# Substitutions in a minibinder against an IrrE N-terminal-like protein

The target is an IrrE N-terminal-like domain-containing protein from Bacillaceae, possibly a single domain of it. Its largely helical site combines hydrophobic patches with many acidic side chains.

Target sequence: MKYITTPLEDSIQKLYWRIGIKEPKHSIEDIATRLGISICYQKIPLSADGIIFIDPLQNKCKQREVFTHELGHVLQHVGVQLGMPEDFRHMQEAKARNFALHFTVPTFMLLELSMPKYRNQAVNLIAERFGVTHDFADERLLHYERQITGELFFEELLKGNESTEDYSPGEIDIYGDLPFYEQPDFKELIEEFKKNGATDDEIQDIIAQIKYKEDISQW

Starting binder, 93 residues in three helices: SFISPYESWLDFLFFFLDEFRRIRRLIRRARRDGDPTLLRRARRELRRLMRIYQEAKRSVREDDRRGREFRAILRFVRRQLRRLARFFEAVSR

Here is the predicted structure of the unmutated complex.
């Protein structure tokens, strides 16, 4: 089964390729140097452009996670001026955690691992190989698993023959602007409610609510 | 923004109806403009809807009338997700 990457994962791979880094657990000092970013080893509450502050008393795993989280913020703020791919410019501050997970444990490096059979062993391997905490590795693995599961479901939907009626792309395009209550699938839903014991009064109430919702949604 | 928990089965249906309409328009705009960025966004939004569906399906345990009604809604949502996935795929070619 081929893993389908997200735009963020693609951008991170391009970034790694551009700065010439191919191995996990690369020095955060060297990463910062190649990106034109300064690291200050002080626990300072101030924020400054192009400078990442790291508590020197944290262990290396924590320092790496903090660095990549703050890097996400820096790249989101000034990505164009740092020569970053354009899609980094649209990364919202609320997504700095997602950036940290995928930058610290990049997908293209994760895919090269021979994954252990048991999940806890896979988490331990990731934590050791990429120099992160167990909780960080666990969260990253969860994101990986969600991506695979979603692609499997997508493929299942494209190949499924569960309906005797096969909707072509043209049919979806023609009927897509019609109110839901005028579409063929609506009749099927109503029949299922009737089979489950819905009365005529209940059905009419449901239809009325759907019509009201559709009319105020402006299609 | 994150999707809030639903209070009723009808609210769940209405959420999906709105999202289906929005994603369908996004796919049509991507086709019209030939914009790969819009196409990538449409795929991401469709995948998010697929995840919400899968979580809702997993959470249904009840075998009473309300549970059966919710399962009917889930089957409908699955069919609509299939239609959107096929539409996306045809546009992506």
């Amino acid at each position: 089964m081929k893993y389908i990457t997200t735009p963020l994962e693609d951008s991170i791979q391009k970034l790694y390729w551009r700065i010439g880094i191919k191995e996990p657990k690369h020095s955060i000092e060297d990463i910062a140097t190649r990106l034109g970013i300064s690291i200050c080893y002080q626990k300072i509450p101030l924020s400054a452009d192009g400078i990442i502050f790291i508590d020197p008393l944290q262990n290396k795993c924590k320092q790496r996670e903090v660095f990549t989280h703050e890097l996400g913020h820096v790249l989101q703020h000034v990505g164009v001026q740092l020569g970053m791919p354009e899609d980094f410019r649209h990364m919202q501050e609320a997504k700095a955690r997602n950036f940290a997970l995928h930058f610290t444990v990049p997908t293209f490096m994760l895919l090269e691992l021979s994954m252990p059979k048991y999940r806890n062993q896979a988490v331990n391997l990731i934590a050791e190989r990429f120099g992160v905490t167990h909780d960080f590795a666990d969260e990253r693995l969860l994101h990986y698993e969600r991506q695979i599961t979603g692609e499997l479901f997508f493929e299942e939907l494209l190949k499924g023959n569960e309906s005797t009626e096969d909707y072509s792309p043209g049919e979806i395009d023609i009927y897509g602007d019609l109110p839901f209550y005028e579409q063929p699938d609506f009749k099927e839903l109503i029949e299922e409610f009737k089979k489950n014991g819905a009365t005529d009064d209940e059905i009419q109430d449901i239809i009325a609510q759907i019509k009201y919702k559709e009319d105020i949604s402006q299609w | 923004s994150f999707i809030s928990p639903y209070e009723s089965w009808l609210d769940f249906l209405f959420f999906f109806l709105d999202e289906f309409r929005r994603i369908r328009r996004l796919i049509r705009r991507a086709r019209r403009d030939g914009d790969p960025t819009l196409l990538r966004r449409a795929r991401r939004e469709l995948r998010r809807l697929m995840r919400i569906y899968q979580e809702a399906k997993r959470s249904v345990r009840e075998d009473d009338r309300r549970g059966r009604e919710f399962r009917a809604i889930l089957r409908f949502v699955r069919r609509q997700l299939r239609r959107l996935a096929r539409f996306f795929e045809a546009v992506s070619r």

All structures and effects on binding are computational predictions rather than measurements. Each variant is made from, and compared with, the best design so far, called the parent. Substituted residues always belong to the binder.

## E69R, R78Q

The predicted effect of E69R with R78Q is neutral, so the parent stays. On helix 3, R69 still touches target F193 and adds backbone hydrogen bonds and a salt bridge to E202. Q78 gives up target E156, L157 and E162, which may offset that gain.

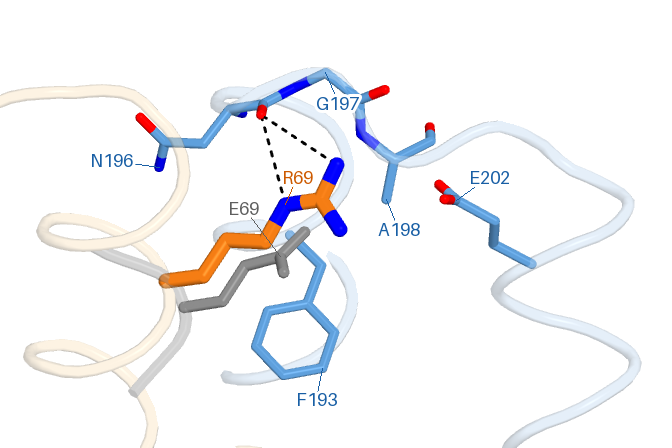
E69R near target F193, N196 and E202, with the old side chain gray, the new one orange and target residues blue. Dashes in these pictures mark polar contacts in a single prediction; the discussion ignores those that don't recur across predictions.

## R22M, R41E, R44Y

The R22M, R41E, R44Y variant is modelled as a better binder and becomes the parent. On helix 2, Y44 lies against target T6 and P7, where arginine only grazed P7. E41 brushes that proline, and M22 has no stable partner. Ring packing against proline is a plausible benefit, but no substitution is isolated.

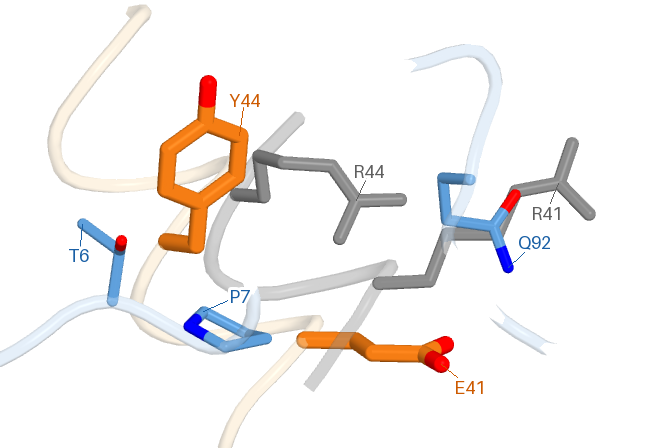
R44Y and R41E beside target T6, P7 and Q92.

## R51E, Y53E, R78H

The R51E, Y53E, R78H variant is expected to lose affinity and is dropped. On helix 2, E51 mostly withdraws from target R146, and E53 loses the tyrosine's contact with target F153. H78 still meets target L157. A carboxylate is probably a poor replacement for a ring beside this hydrophobic patch.

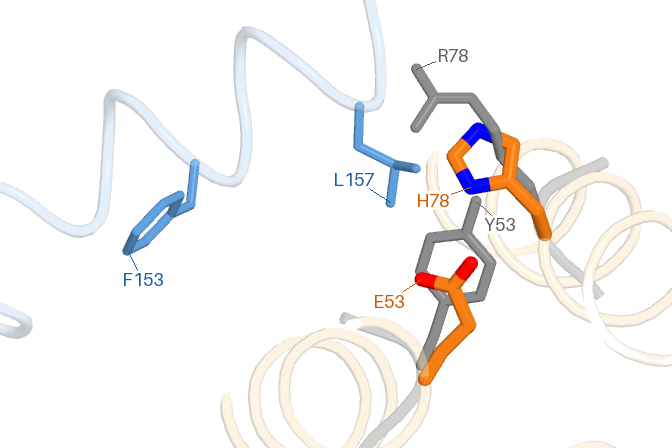
R78H and Y53E with target F153 and L157.

## L13F, Y44L

L13F with Y44L seems to do little for predicted binding, and neither is kept. On helix 1, F13 retains target F180 and also reaches I210, while L44 holds target P7 but loses T6. Either the effects cancel or both positions accept different hydrophobic side chains.

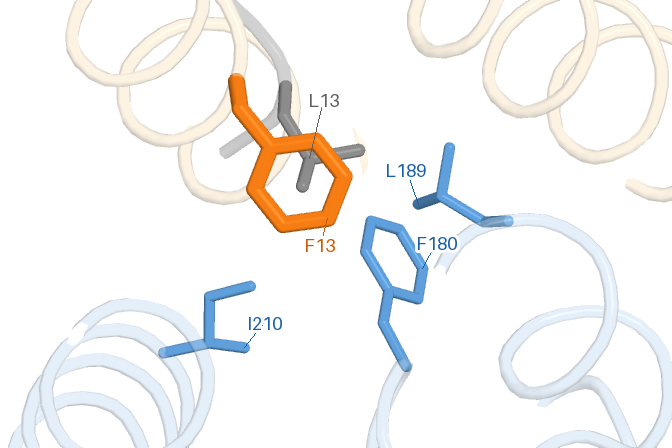
L13F among target F180, L189 and I210.

## Y6F, Q80R

The Y6F, Q80R variant is expected to bind on par with the parent, which remains. Either ring at position 6 contacts target I206, suggesting a dispensable hydroxyl. R80 replaces a hydrogen bond to target D185 with a salt bridge and adds I172 and Q183, without net benefit.

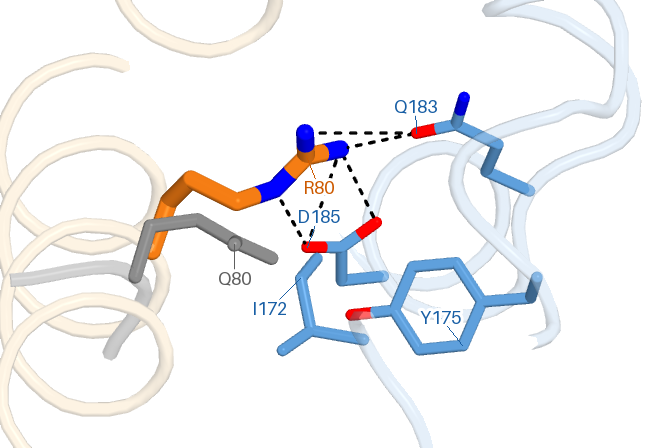
Q80R near target I172, Q183 and D185.

## R21A, Q80L

With R21A and Q80L, computed binding drops, and the pair is discarded. A21 touches target S217 but loses arginine's bonds to E214 and the L178 backbone. L80 trades the hydrogen bond to target D185 for contact with F180. The binder also shifts on the target, making the cause hard to localize.

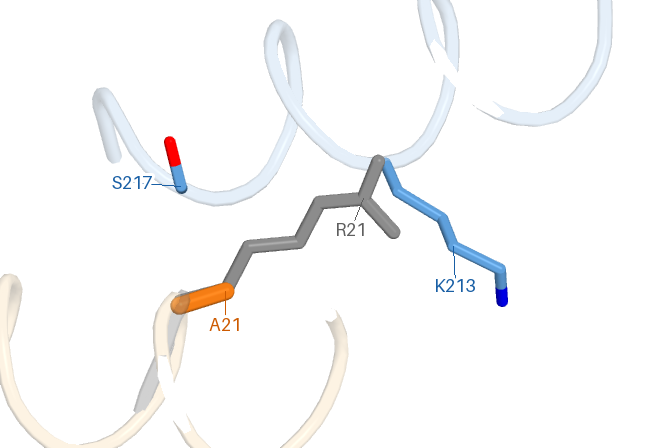
R21A near target K213 and S217, with the old binder superimposed on the new pose.

## E69N, R86L

The predicted effect of E69N with R86L is favorable, and both carry forward. On helix 3, N69 stays against target F193 and gains a hydrogen bond to N196. L86 exchanges a salt bridge to target E165 for packing against I174. Either the amide's hydrogen bond or the added nonpolar contact could be responsible.

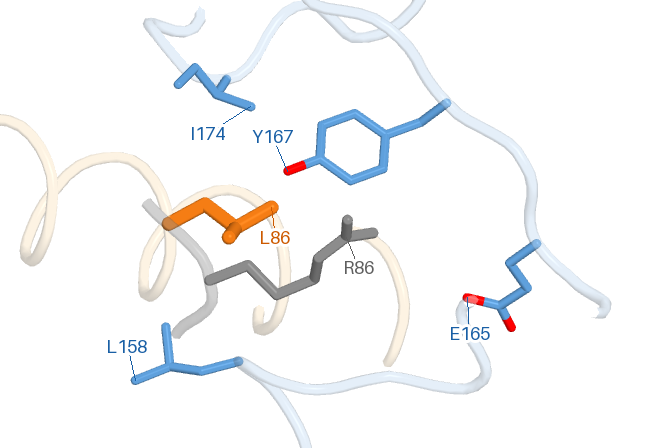
R86L with target L158, E165, Y167 and I174.

## R51A, F76Y

The R51A, F76Y variant looks like a better binder in the prediction and becomes the parent. A51 settles against target R146, which arginine only skimmed, perhaps because like charges repel. Y76 keeps the same target neighbors, D185, F186 and L189, so its contacts reveal no clear advantage. Binder Y44 also gains target Q147.

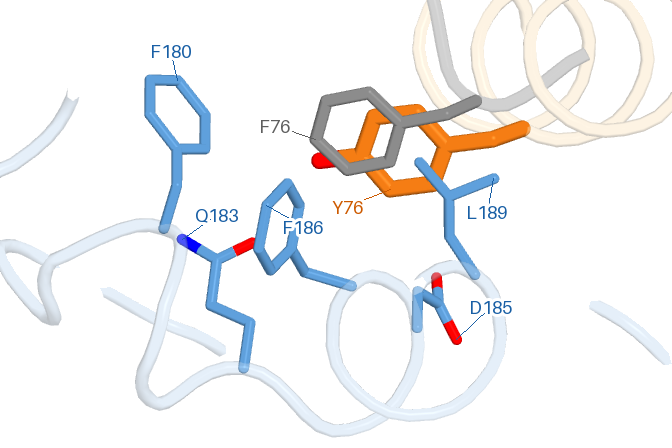
F76Y beside target D185, F186 and L189.

## M50Q, L86K, F88L

The M50Q, L86K, F88L variant is predicted to lose a great deal of affinity and is dropped. Q50 keeps target F153 and L157 but loses F154, which L88 now scarcely reaches. K86 loses leucine's packing against target L158 and Y167. Together, the substitutions probably strip nonpolar cover from one hydrophobic face.

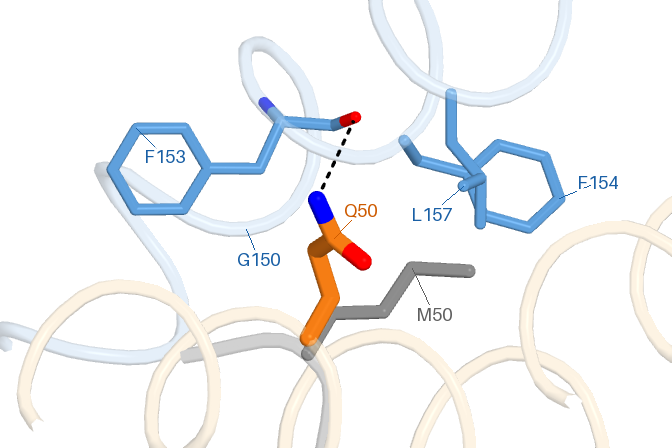
M50Q facing target F153, F154 and L157.

## R21N, I52V

R21N with I52V appears to leave modelled binding unchanged, so the parent stays. N21 loses the salt bridge to target E214 but keeps F180 and gains W219, as do binder F14, L17 and D18. The shorter V52 recedes from target R146. The new tryptophan contacts may compensate for these losses.

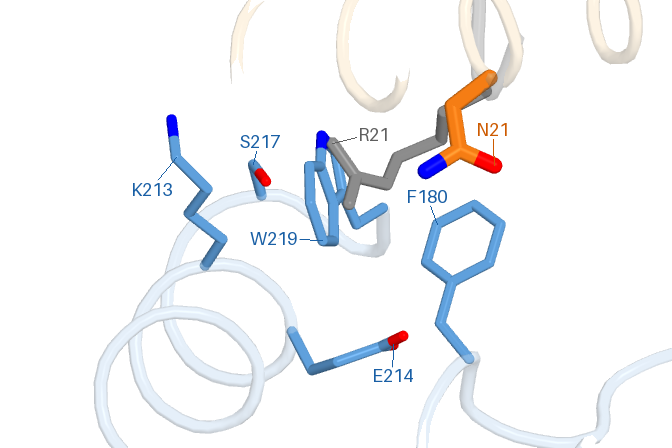
R21N near target F180, E214 and W219.

## R65M, R79H, R83W

The R65M, R79H, R83W variant is expected to bind about as well as the parent and is not kept. M65 loosens from target N196, H79 loses salt bridges to target D185 and E188, and W83 gives up target Y167, Y175 and D185. These helix 3 contacts may be worth little, as is common for salt bridges exposed to water.

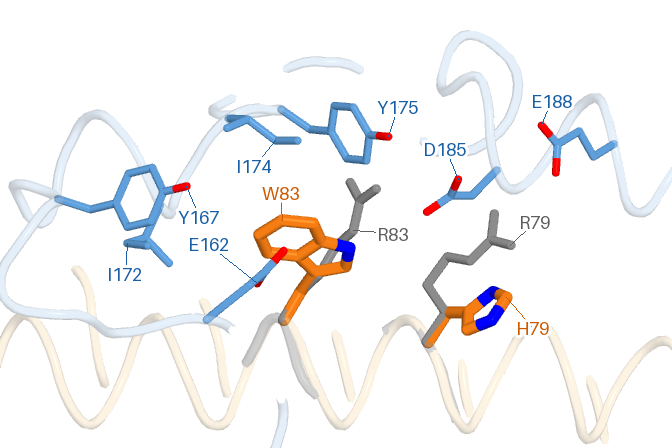
R83W and R79H with target Y167, Y175, D185 and E188.

## R31P, A51I, R75H

With R31P, A51I and R75H, predicted binding falls, and the parent stands. P31 and H75 lose salt bridges to target D173 and E192, respectively, while I51 keeps target R146 and adds Q147. The lost charges, proline's strain on helix 1 or extra bulk at position 51 could each contribute.

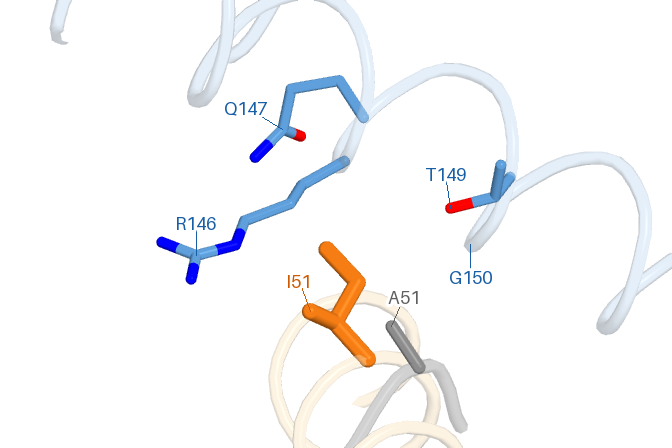
A51I beside target R146 and Q147.

## E19A, L26M, R48Q

The computed effect of E19A, L26M and R48Q is favorable, making this variant the parent. R48 only grazed target Q147, whereas Q48 rests against target H143 and R146 and hydrogen-bonds to the histidine's side chain and backbone. A neutral amide plausibly suits this basic spot. A19 and M26 make no lasting target contact, though indirect effects are possible.

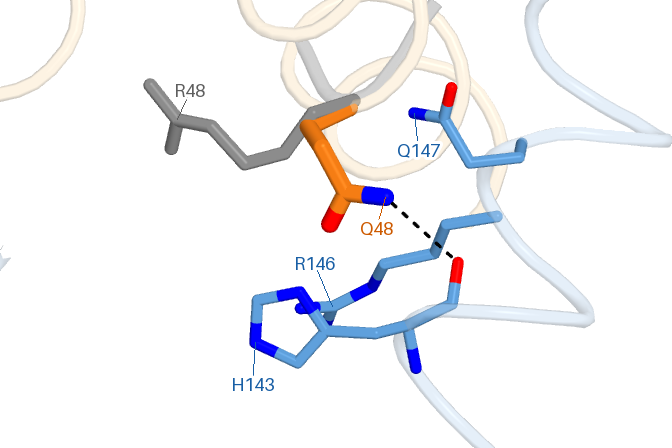
R48Q with target H143, R146 and Q147.

## E41D, F88Y

The E41D, F88Y variant is modelled as neither a better nor a worse binder and is set aside. The shorter D41 nearly loses target P7, while Y88 preserves the contact with target F154. Keeping an aromatic ring there may explain the tolerance.

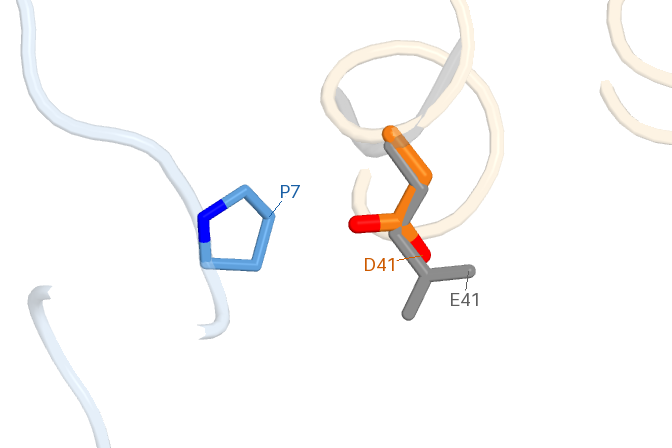
E41D beside target P7.

## R28W, R47K

The R28W, R47K variant is predicted to match the parent's affinity and is not adopted. W28 loses bonds to target G176 and D177. K47 loses a hydrogen bond to the target I4 backbone but retains Q147, G150 and the E151 salt bridge, suggesting that either positive side chain serves.

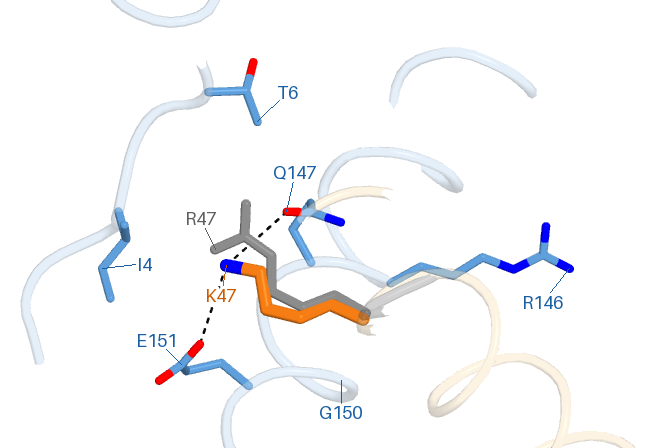
R47K near target I4, Q147, G150 and E151.

## F14L, A51R, R82Q

F14L, A51R and R82Q together hurt predicted binding severely and are discarded. L14 keeps target I210 and gains K213 but loses I206 and Q209. R51 again makes little contact with target R146, and Q82 keeps target L157 but loses Y167. Reduced packing and renewed charge repulsion are both plausible causes.

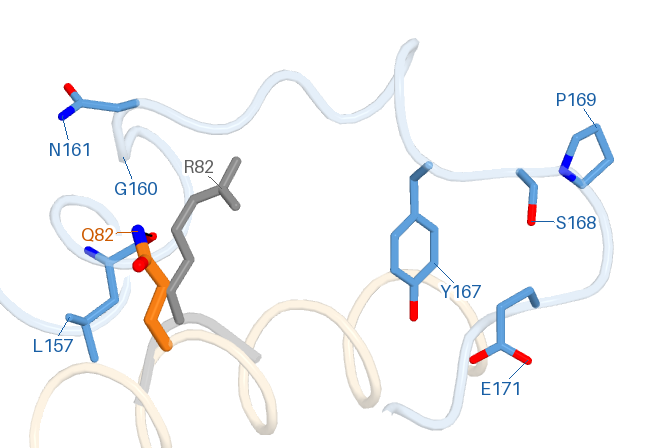
R82Q with target L157 and Y167.

## The final design

The best design is the E19A, L26M, R48Q variant, which also carries R22M, R41E, R44Y, R51A, E69N, F76Y and R86L. It is predicted to bind far better than the start, with a confidently modelled interface.

Final sequence: SFISPYESWLDFLFFFLDAFRMIRRMIRRARRDGDPTLLREARYELRQLMAIYQEAKRSVREDDRRGRNFRAILRYVRRQLRRLALFFEAVSR

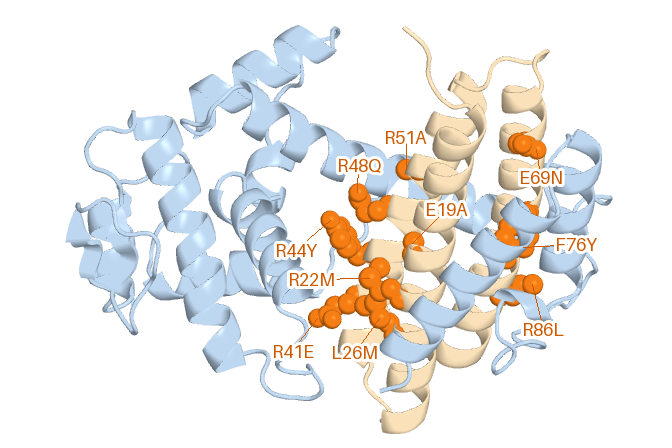
The final complex, with the target pale blue, the binder pale orange and side chains that differ from the start as orange spheres.

## What the target wants from a binder

The predictions favor nonpolar cover over two target surfaces. Binder M50, Y53, L86 and F88 cover the face formed by target F153, F154, L157 and L158. Binder W9, L13, F14, L17 and Y76 cover the region around target F180, F186, F193, I206 and I210.

Near target H143 and R146, the favored binder residues are small or neutral, as in A51 and Q48. Binder Y44 adds packing and hydrogen bonds nearby, and N69 offers an amide to target N196. Binder arginines 21, 47 and 75 pair with target E214, E151 and E192, although several salt bridges, including that of R21, can go without a net predicted cost.

Because substitutions come in groups, individual preferences remain inferences. The predictions argue most against polar or smaller residues on the hydrophobic patches and arginine at position 51, and they suggest caution with proline in a helix.